Target, a bacterial YqeG family HAD IIIA-type phosphatase: MHQLCKKYSWQDIMSLQLNNHTILLDIDGVLMAHGEDIISPIILKNIEMLRKNNDIYIVSNSLSTHRIIKTSTALKIPWVDSGLKKPSIRILSFIKYDKTKPLVVIGDKILTDGLFAYRINAKALLLNRRVSQKDPLVVRVTYLIDDTIYSLCKFFFAR

Starting binder, an 82-residue minibinder: SKEEKLRKIIDKLIKKVEARGGKKNSKARKALAVLRKLQDPKALKILVKEFGRELKEFVLAFAFLAEIIEEAEKKRKKKKKR

In silico complex, binder last:
């Protein structure tokens, strides 16, 4: 089955016991819903555990620099200030990472995170996304389109 | 145009899904309904107007899906011919 045709829980990701990887971590739909402001204590602990044995960088398409910096500070992990959006491979040129460590993308959307992982030859770990009633309409429509792409992926590759 | 590219890619995907028996699969039928709605000229104009920034991402994502499906089909055909 294609790696983009599988969704993970946080428990699934933690059970992989990732070690010695460079992790490119999304915010919206991953750490909290787009319409939320607070990261749950369980997710905070998961990131703390992952930090022990991996290099983690926040790579977010969020338009809010404040949200990205607040998240970076709360998690004690750096963020990538590139001015670019996933799935642009140029984002990697703004990261001084250890190239001997395999790349992992943790995200929630095939259309951005999955395609980005594919383009940079990274493992893709796509989460069951976090959503909120406060998510804007543009975000909800984007989720519908991404879910459609995911359903088609599963239809073609799960047979 | 991006509009035309999206329309052509979606038409190709609809044909592939239907050829693979997608009408008999409940989740594939829901996906077909979304794809057909995106081909409606009124819906597409709204999409371009309200989601202009995202339109490039949508085109890339659907093109990517079409690409990986074609790669998988080629591999299956090679295995079966042996």
């Amino acid at each position: 089955m294609h790696q983009l045709c599988k969704k993970y829980s946080w428990q699934d990701i933690m059970s992989l016991q990732l070690n010695n990887h460079t992790i490119l971590l999304d915010i919206d739909g991953v750490l909290m819903a787009h319409g939320e402001d607070i990261i749950s204590p369980i997710i905070l602990k998961n990131i703390e555990m992952l930090r022990k044995n991996n290099d983690i960088y926040i790579v977010s398409n969020s338009l809010s620099t404040h949200r990205i910096i607040k998240t970076s500070t709360a998690l004690k992990i750096p963020w990538v200030d590139s001015g670019l959006k996933k799935p642009s491979i140029r984002i990697l040129s703004f990261i001084k990472y250890d190239k001997t460590k395999p790349l992992v993308v943790i995200g929630d959307k095939i259309l951005t995170d999955g395609l980005f992982a594919y383009r940079i030859n990274a493992k893709a770990l796509l989460l069951n996304r976090r959503v909120s009633q406060k998510d804007p309409l543009v975000v909800r429509v984007t989720y519908l389109i991404d879910d459609t792409i995911y359903s088609l992926c599963k239809f073609f590759f799960a047979r | 145009s991006k509009e035309e590219k999206l329309r052509k890619i979606i038409d190709k995907l609809i044909k592939k899904v239907e050829a693979r028996g997608g009408k008999k699969n409940s989740k594939a039928r829901k996906a077909l309904a979304v794809l057909r709605k995106l081909q409606d000229p009124k819906a597409l104009k709204i999409l371009v107007k309200e989601f202009g920034r995202e339109l490039k991402e949508f085109v890339l994502a659907f093109a990517f899906l079409a690409e990986i499906i074609e790669e998988a089909e080629k591999k299956r055909k090679k295995k079966k011919k042996r």

The site was a largely hydrophobic, helical surface. The target's V138 to F157 met binder helices 1, 2 and 4 and nearby loops, while its L4, L111, L115 and Y118 also met helix 4. All structures and outcomes here were computed, and no affinity was measured. Each step made replacements in the binder's running best and was compared with it.

## Step 1: positions 21 and 67

With G21→F and E67→Y, the predicted grip on the target loosened sharply. Binder G21, in a loop, had only grazed target F155, and E67 had no lasting contact. The variant could not be placed reliably, so its contacts offered no explanation. Glycine permits turns that other residues resist, which may have mattered. The starting design remained the running best.

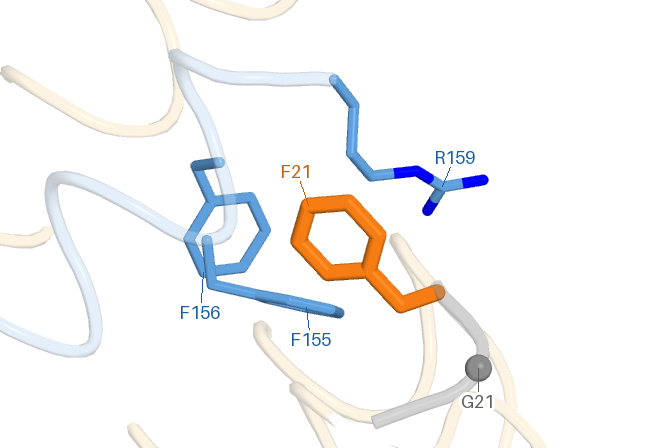
G21→F near target F155, F156 and R159, with the variant laid onto the earlier pose (old side chain gray, new orange, target residues blue). These views use one predicted model apiece and draw its polar contacts as dashes; only those that persist from model to model count as bonds in the text.

## Step 2: positions 58, 65 and 69

F58→Y, L65→Y and I69→D were a probable large impairment and were discarded. Binder L65 had nestled against target I149, L152 and C153, whereas Y65 merely brushed L115. D69 gave up the packing on target F156, and Y58 moved from target T142 and I145 to L111. A bulky ring and a charge plausibly disrupted this oily face of helix 4.

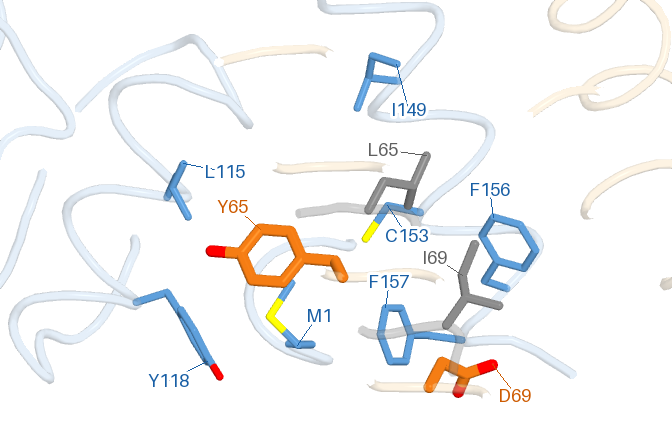
L65→Y and I69→D with target residues including I149, C153, F156 and F157.

## Step 3: positions 20 and 65

Adding R20→K and L65→W was expected to make binding weaker, and neither was kept. Binder K20 still lay on target F155 and F156 but lacked arginine's hydrogen bond to the F156 backbone. W65 kept target I149, exchanging L152 and C153 for I110 and F157. The binder shifted on the target, perhaps to accommodate the larger ring.

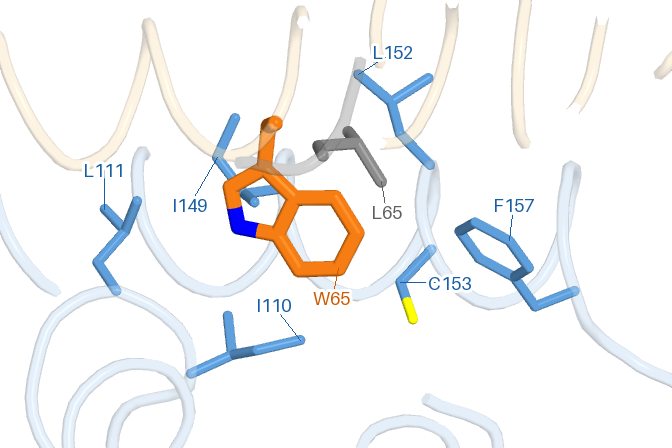
L65→W among target I110, L111, I149, L152, C153 and F157.

## Step 4: positions 54 and 72

For predicted binding, E54→D and A72→E were very harmful and were dropped. Binder E54 had skimmed target V138, while D54 formed a salt bridge with target K85. E72 touched target F157, as alanine had. The contacts alone did not explain the loss, though a carboxylate beside a phenyl ring may have been costly to strip of water.

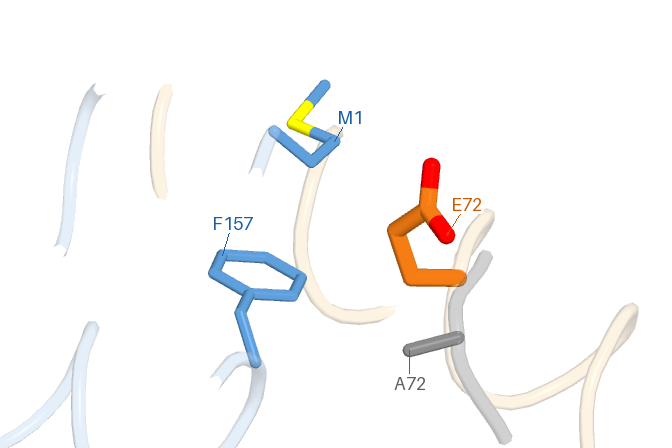
A72→E beside target M1 and F157.

## Step 5: positions 51 and 72

The modelled grip of the F51→W, A72→V variant was much looser, so the running best stood. Binder W51 retained target V138 and V141 and added a hydrogen bond to T142, while V72 stayed on target F157. Elsewhere, some packing formed, but binder L35 lost target L152 and binder F62 lost target I145. The larger loop residue may have unsettled its neighbours.

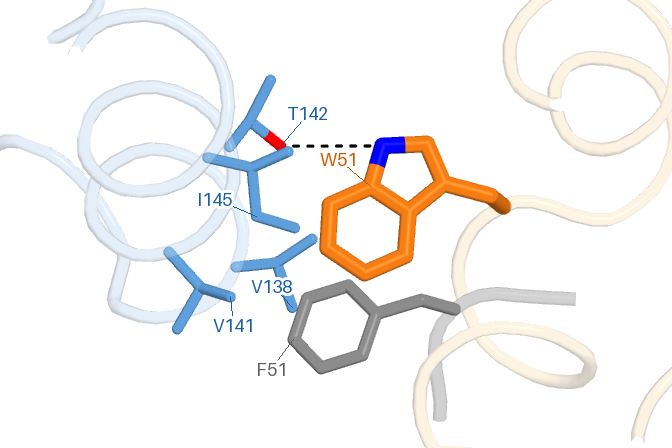
F51→W against target V138, V141, T142 and I145.

## Step 6: positions 53, 60 and 67

R53→L, L60→I and E67→D amounted to a probable severe impairment and were rejected. Binder position 53 lost its faint contact with target L63, position 60 still grazed target L115 and R119, and position 67 stayed clear. The damage may have been indirect, since isoleucine and aspartate suit helices less well than the residues they replaced. Binder F58 and F62 both came off target I145.

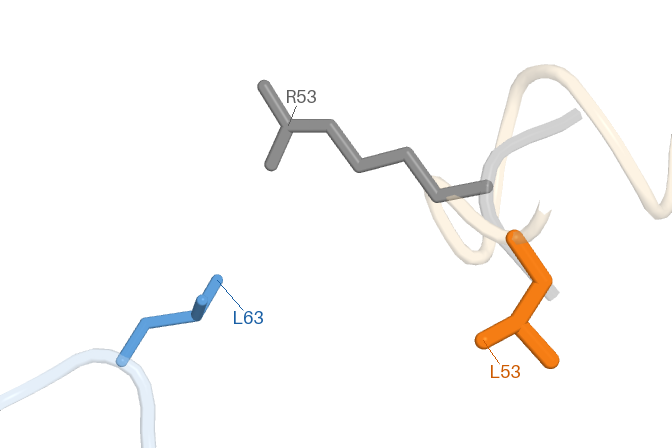
R53→L near target L63.

## Step 7: positions 31, 61 and 69

Introducing A31→Y, A61→L and I69→M was predicted to weaken binding greatly, and none was retained. The original residues had rested on target L152, L111 and F156, respectively. No dependable binding arrangement emerged for the variant. The two alanines may have occupied spaces too tight for larger side chains, but their effects were not separated.

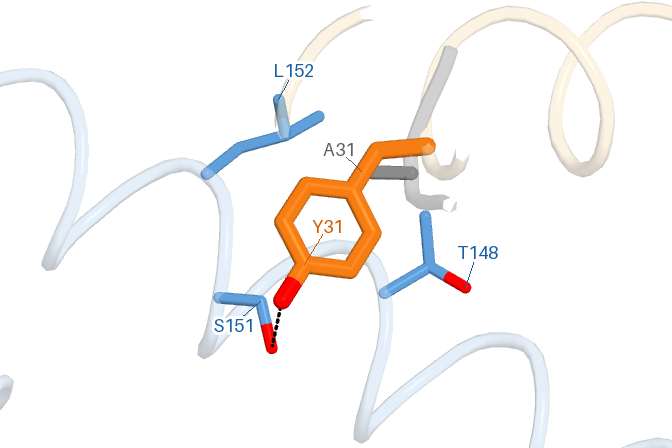
A31→Y near target T148, S151 and L152.

## Step 8: positions 28 and 65

A28→L and L65→M were highly detrimental to computed binding and were set aside. Binder L28 touched target F155, as alanine had, but binder V17 and R20 lost that ring, suggesting crowding. M65 held target I149 and C153 without L152. Like tyrosine and tryptophan, it failed to reproduce leucine's set of contacts.

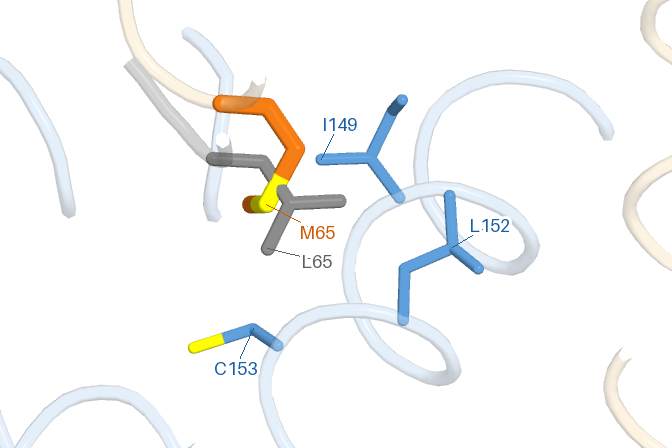
L65→M against target I149, L152 and C153.

## Step 9: positions 21 and 31

With G21→W and A31→T, the predicted hold slackened greatly, and the starting design stayed. Binder G21 had been at the edge of target F155, and A31 against target L152. Once more, no reliable complex was obtained. This had now happened whenever either position was enlarged, hinting at limited room, although neither had been changed alone.

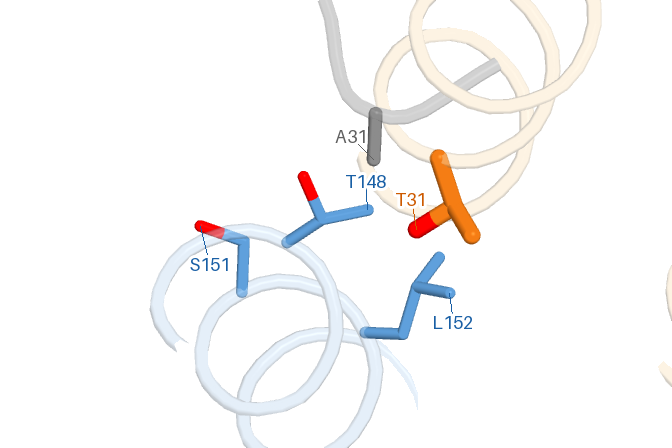
A31→T near target T148, S151 and L152, with the variant laid onto the earlier pose.

## Step 10: positions 17 and 69

V17→T and I69→V were a probable improvement and gave a new running best. Binder T17 kept valine's partners, target L152, F155 and F156, and V69 still lay on F156. The contacts thus left the gain unexplained. Both replacements preserved a branched shape, and trimming position 69 may have eased the fit.

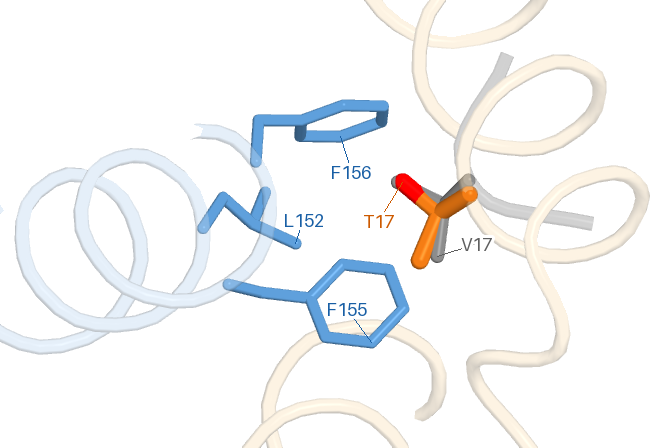
V17→T against target L152, F155 and F156.

## Step 11: positions 72 and 81

Adding A72→V and K81→R was expected to leave binding about the same, so the step 10 design stood. Binder V72 reached target F156 as well as F157, while position 81 made no steady contact either way. Valine's apparent tolerance here pointed to F51→W as the likelier problem in step 5, although the backgrounds differed.

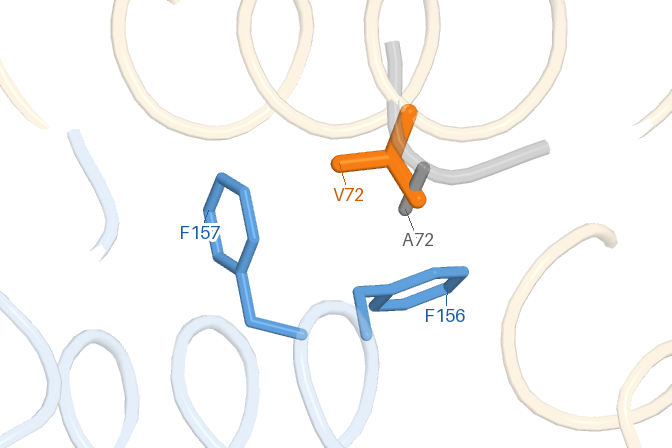
A72→V beside target F156 and F157.

## Step 12: positions 58 and 68

For predicted binding, F58→Y and I68→H were beneficial, and both were carried forward. Binder F58 had been touching target L111 and I145; Y58 kept I145 and both packed against and hydrogen-bonded to T142. H68 retained isoleucine's contacts with target M1 and F157 and added a hydrogen bond to Y118.

Each ring offered a polar partner to a target hydroxyl while preserving packing, a plausible source of the gain. F58→Y had also appeared in step 2, so its companions there were the likelier cause of that loss.

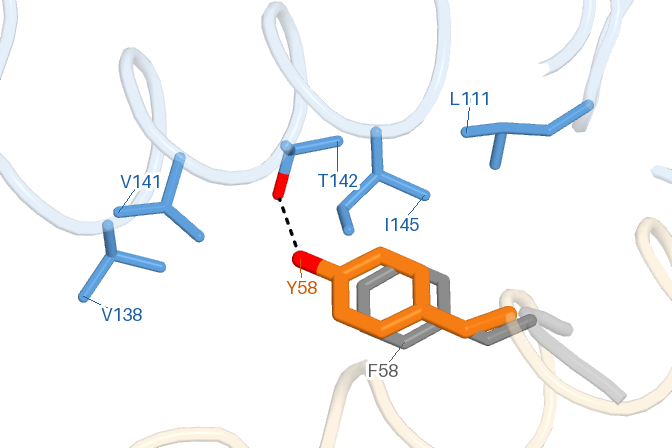
F58→Y among target L111, V138, V141, T142 and I145.

## Step 13: positions 57 and 64

The computed grip of the E57→H, F64→I variant was far looser, and it was abandoned. Binder F64 had spanned target M1, L4, L115 and Y118, whereas I64 reached only L115 and R119. Position 57 went from glancing contacts to lying against target K85 and P87. Removing the ring at 64 probably left a broad hydrophobic patch poorly covered.

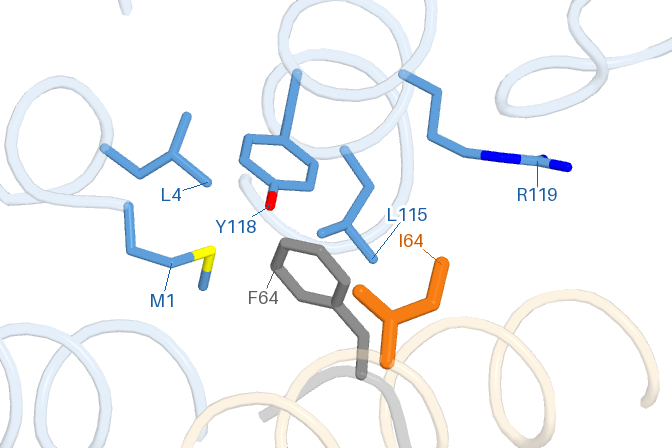
F64→I among target M1, L4, L115, Y118 and R119.

## Step 14: positions 25, 38 and 53

N25→A, L38→F and R53→H were a probable major impairment and went no further. Binder A25 lost asparagine's contact with target F155. H53 left target L63, though it removed arginine's positive charge from near target K85. Binder F38 packed on target V141 and I145, where leucine had scarcely reached I145, but that apparently did not offset the losses.

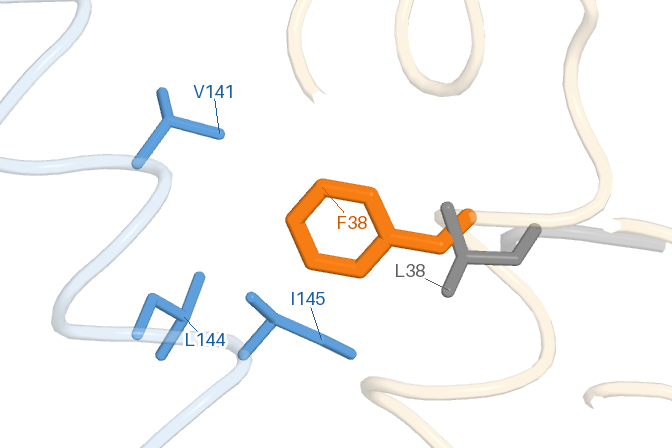
L38→F near target V141, L144 and I145.

## Step 15: positions 17 and 53

Making T17→V and R53→K was predicted to weaken binding greatly, so the step 12 design remained. Binder position 17 still touched target L152, F155 and F156. K53 lacked arginine's packing on target L63, and binder Y58 lost target I145. Either the reversion or the loss of arginine could have been responsible.

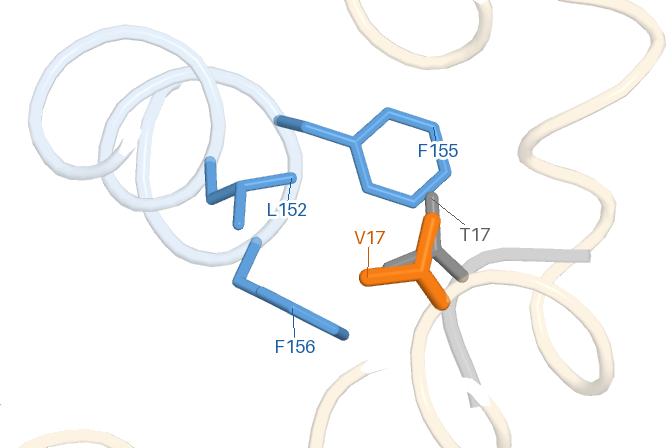
T17→V against target L152, F155 and F156.

## Step 16: positions 38 and 69

L38→I and V69→A did considerable harm to modelled binding and were not adopted. Binder I38 lost leucine's marginal contact with target I145. V69 had been touching target F156 and F157, but A69 reached only F156. If trimming isoleucine to valine had helped, alanine perhaps went too far.

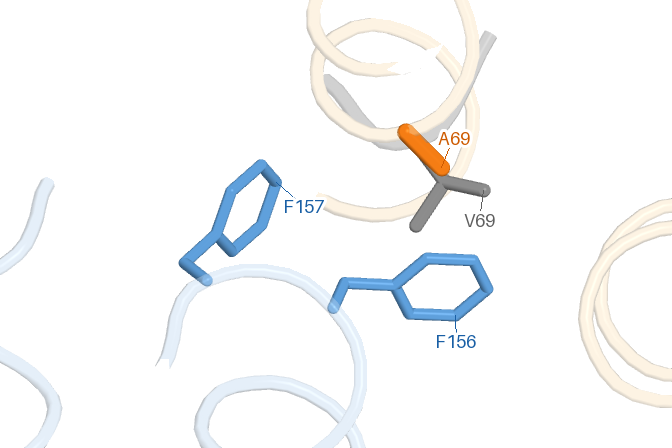
V69→A beside target F156 and F157.

## Step 17: positions 16, 57 and 64

With K16→A, E57→Q and F64→W, the predicted grip tightened, giving a new running best. Binder W64 kept phenylalanine's partners, target M1, L4, L115 and Y118, and added I110. Q57 settled on target L111 and T112, and A16 on target F156, all previously only grazed. Broader aromatic coverage and fewer charges beside hydrophobic surface could both have contributed.

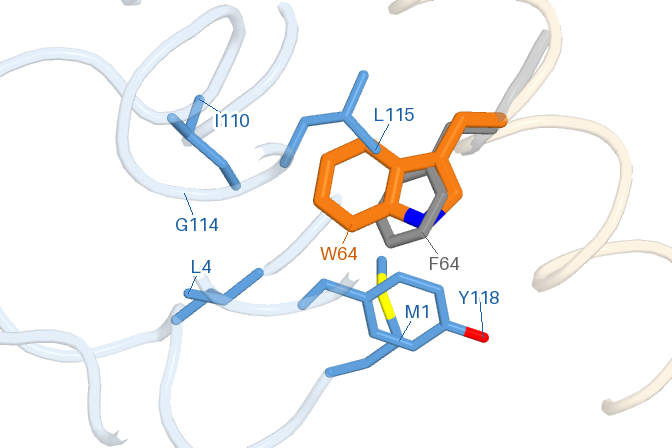
F64→W among target M1, L4, I110, G114, L115 and Y118.

## Step 18: positions 51, 58 and 69

F51→V, Y58→I and V69→Y were a probable impairment and were left out. Binder V51 only skimmed target V138 and V141, which phenylalanine had covered. I58 kept target I145 but lost tyrosine's hydrogen bond to T142, and Y69 held target F156 without F157. Removing two rings from adjoining patches likely cost more than new contacts elsewhere returned.

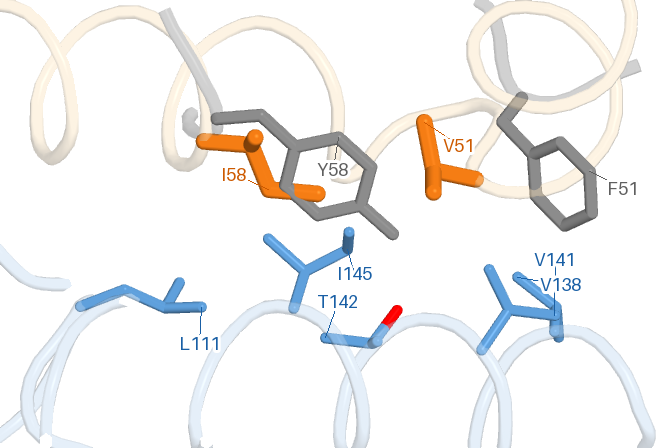
Y58→I and F51→V near target L111, V138, V141, T142 and I145.

## The resulting design

The step 17 design was the overall best, with a confidently modelled interface and far better predicted binding than the start. It carried K16→A, V17→T, E57→Q, F58→Y, F64→W, I68→H and I69→V.

Final binder: SKEEKLRKIIDKLIKATEARGGKKNSKARKALAVLRKLQDPKALKILVKEFGRELKQYVLAFAWLAEHVEEAEKKRKKKKKR

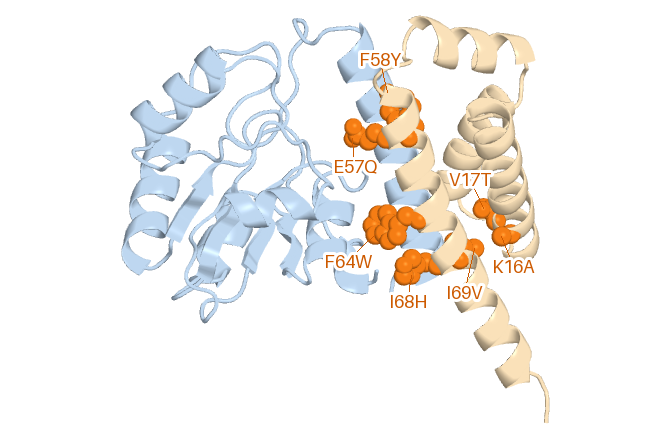
The final complex, with the target pale blue, the binder pale orange and side chains differing from the start as orange spheres.

## What the target wants

The predictions favored a closely fitted hydrophobic face, carried mainly by binder helix 4. They preferred a large aromatic at 64 over target M1, L4, I110, L115 and Y118, leucine at 65 against target I149, L152 and C153, and valine at 69 against target F156 and F157. Binder F51 covered target V138 and V141, while F62, never varied, covered I145 and I149.

Polar groups were favored where they also packed: binder Y58 and H68 hydrogen-bonded to target T142 and Y118, and Q57 lay on target L111 and T112. On helix 1, A16, T17 and R20 gathered around target F156.

The predictions argued against enlarging binder G21, A28, A31 or A61, placing acids at 69 or 72, swapping the rings at 51, 58 or 64 for aliphatic chains, and replacing L65 or R53. An added salt bridge or hydrogen bond did not by itself ensure a predicted gain. Because replacements always came in groups, each single-position preference remained an inference.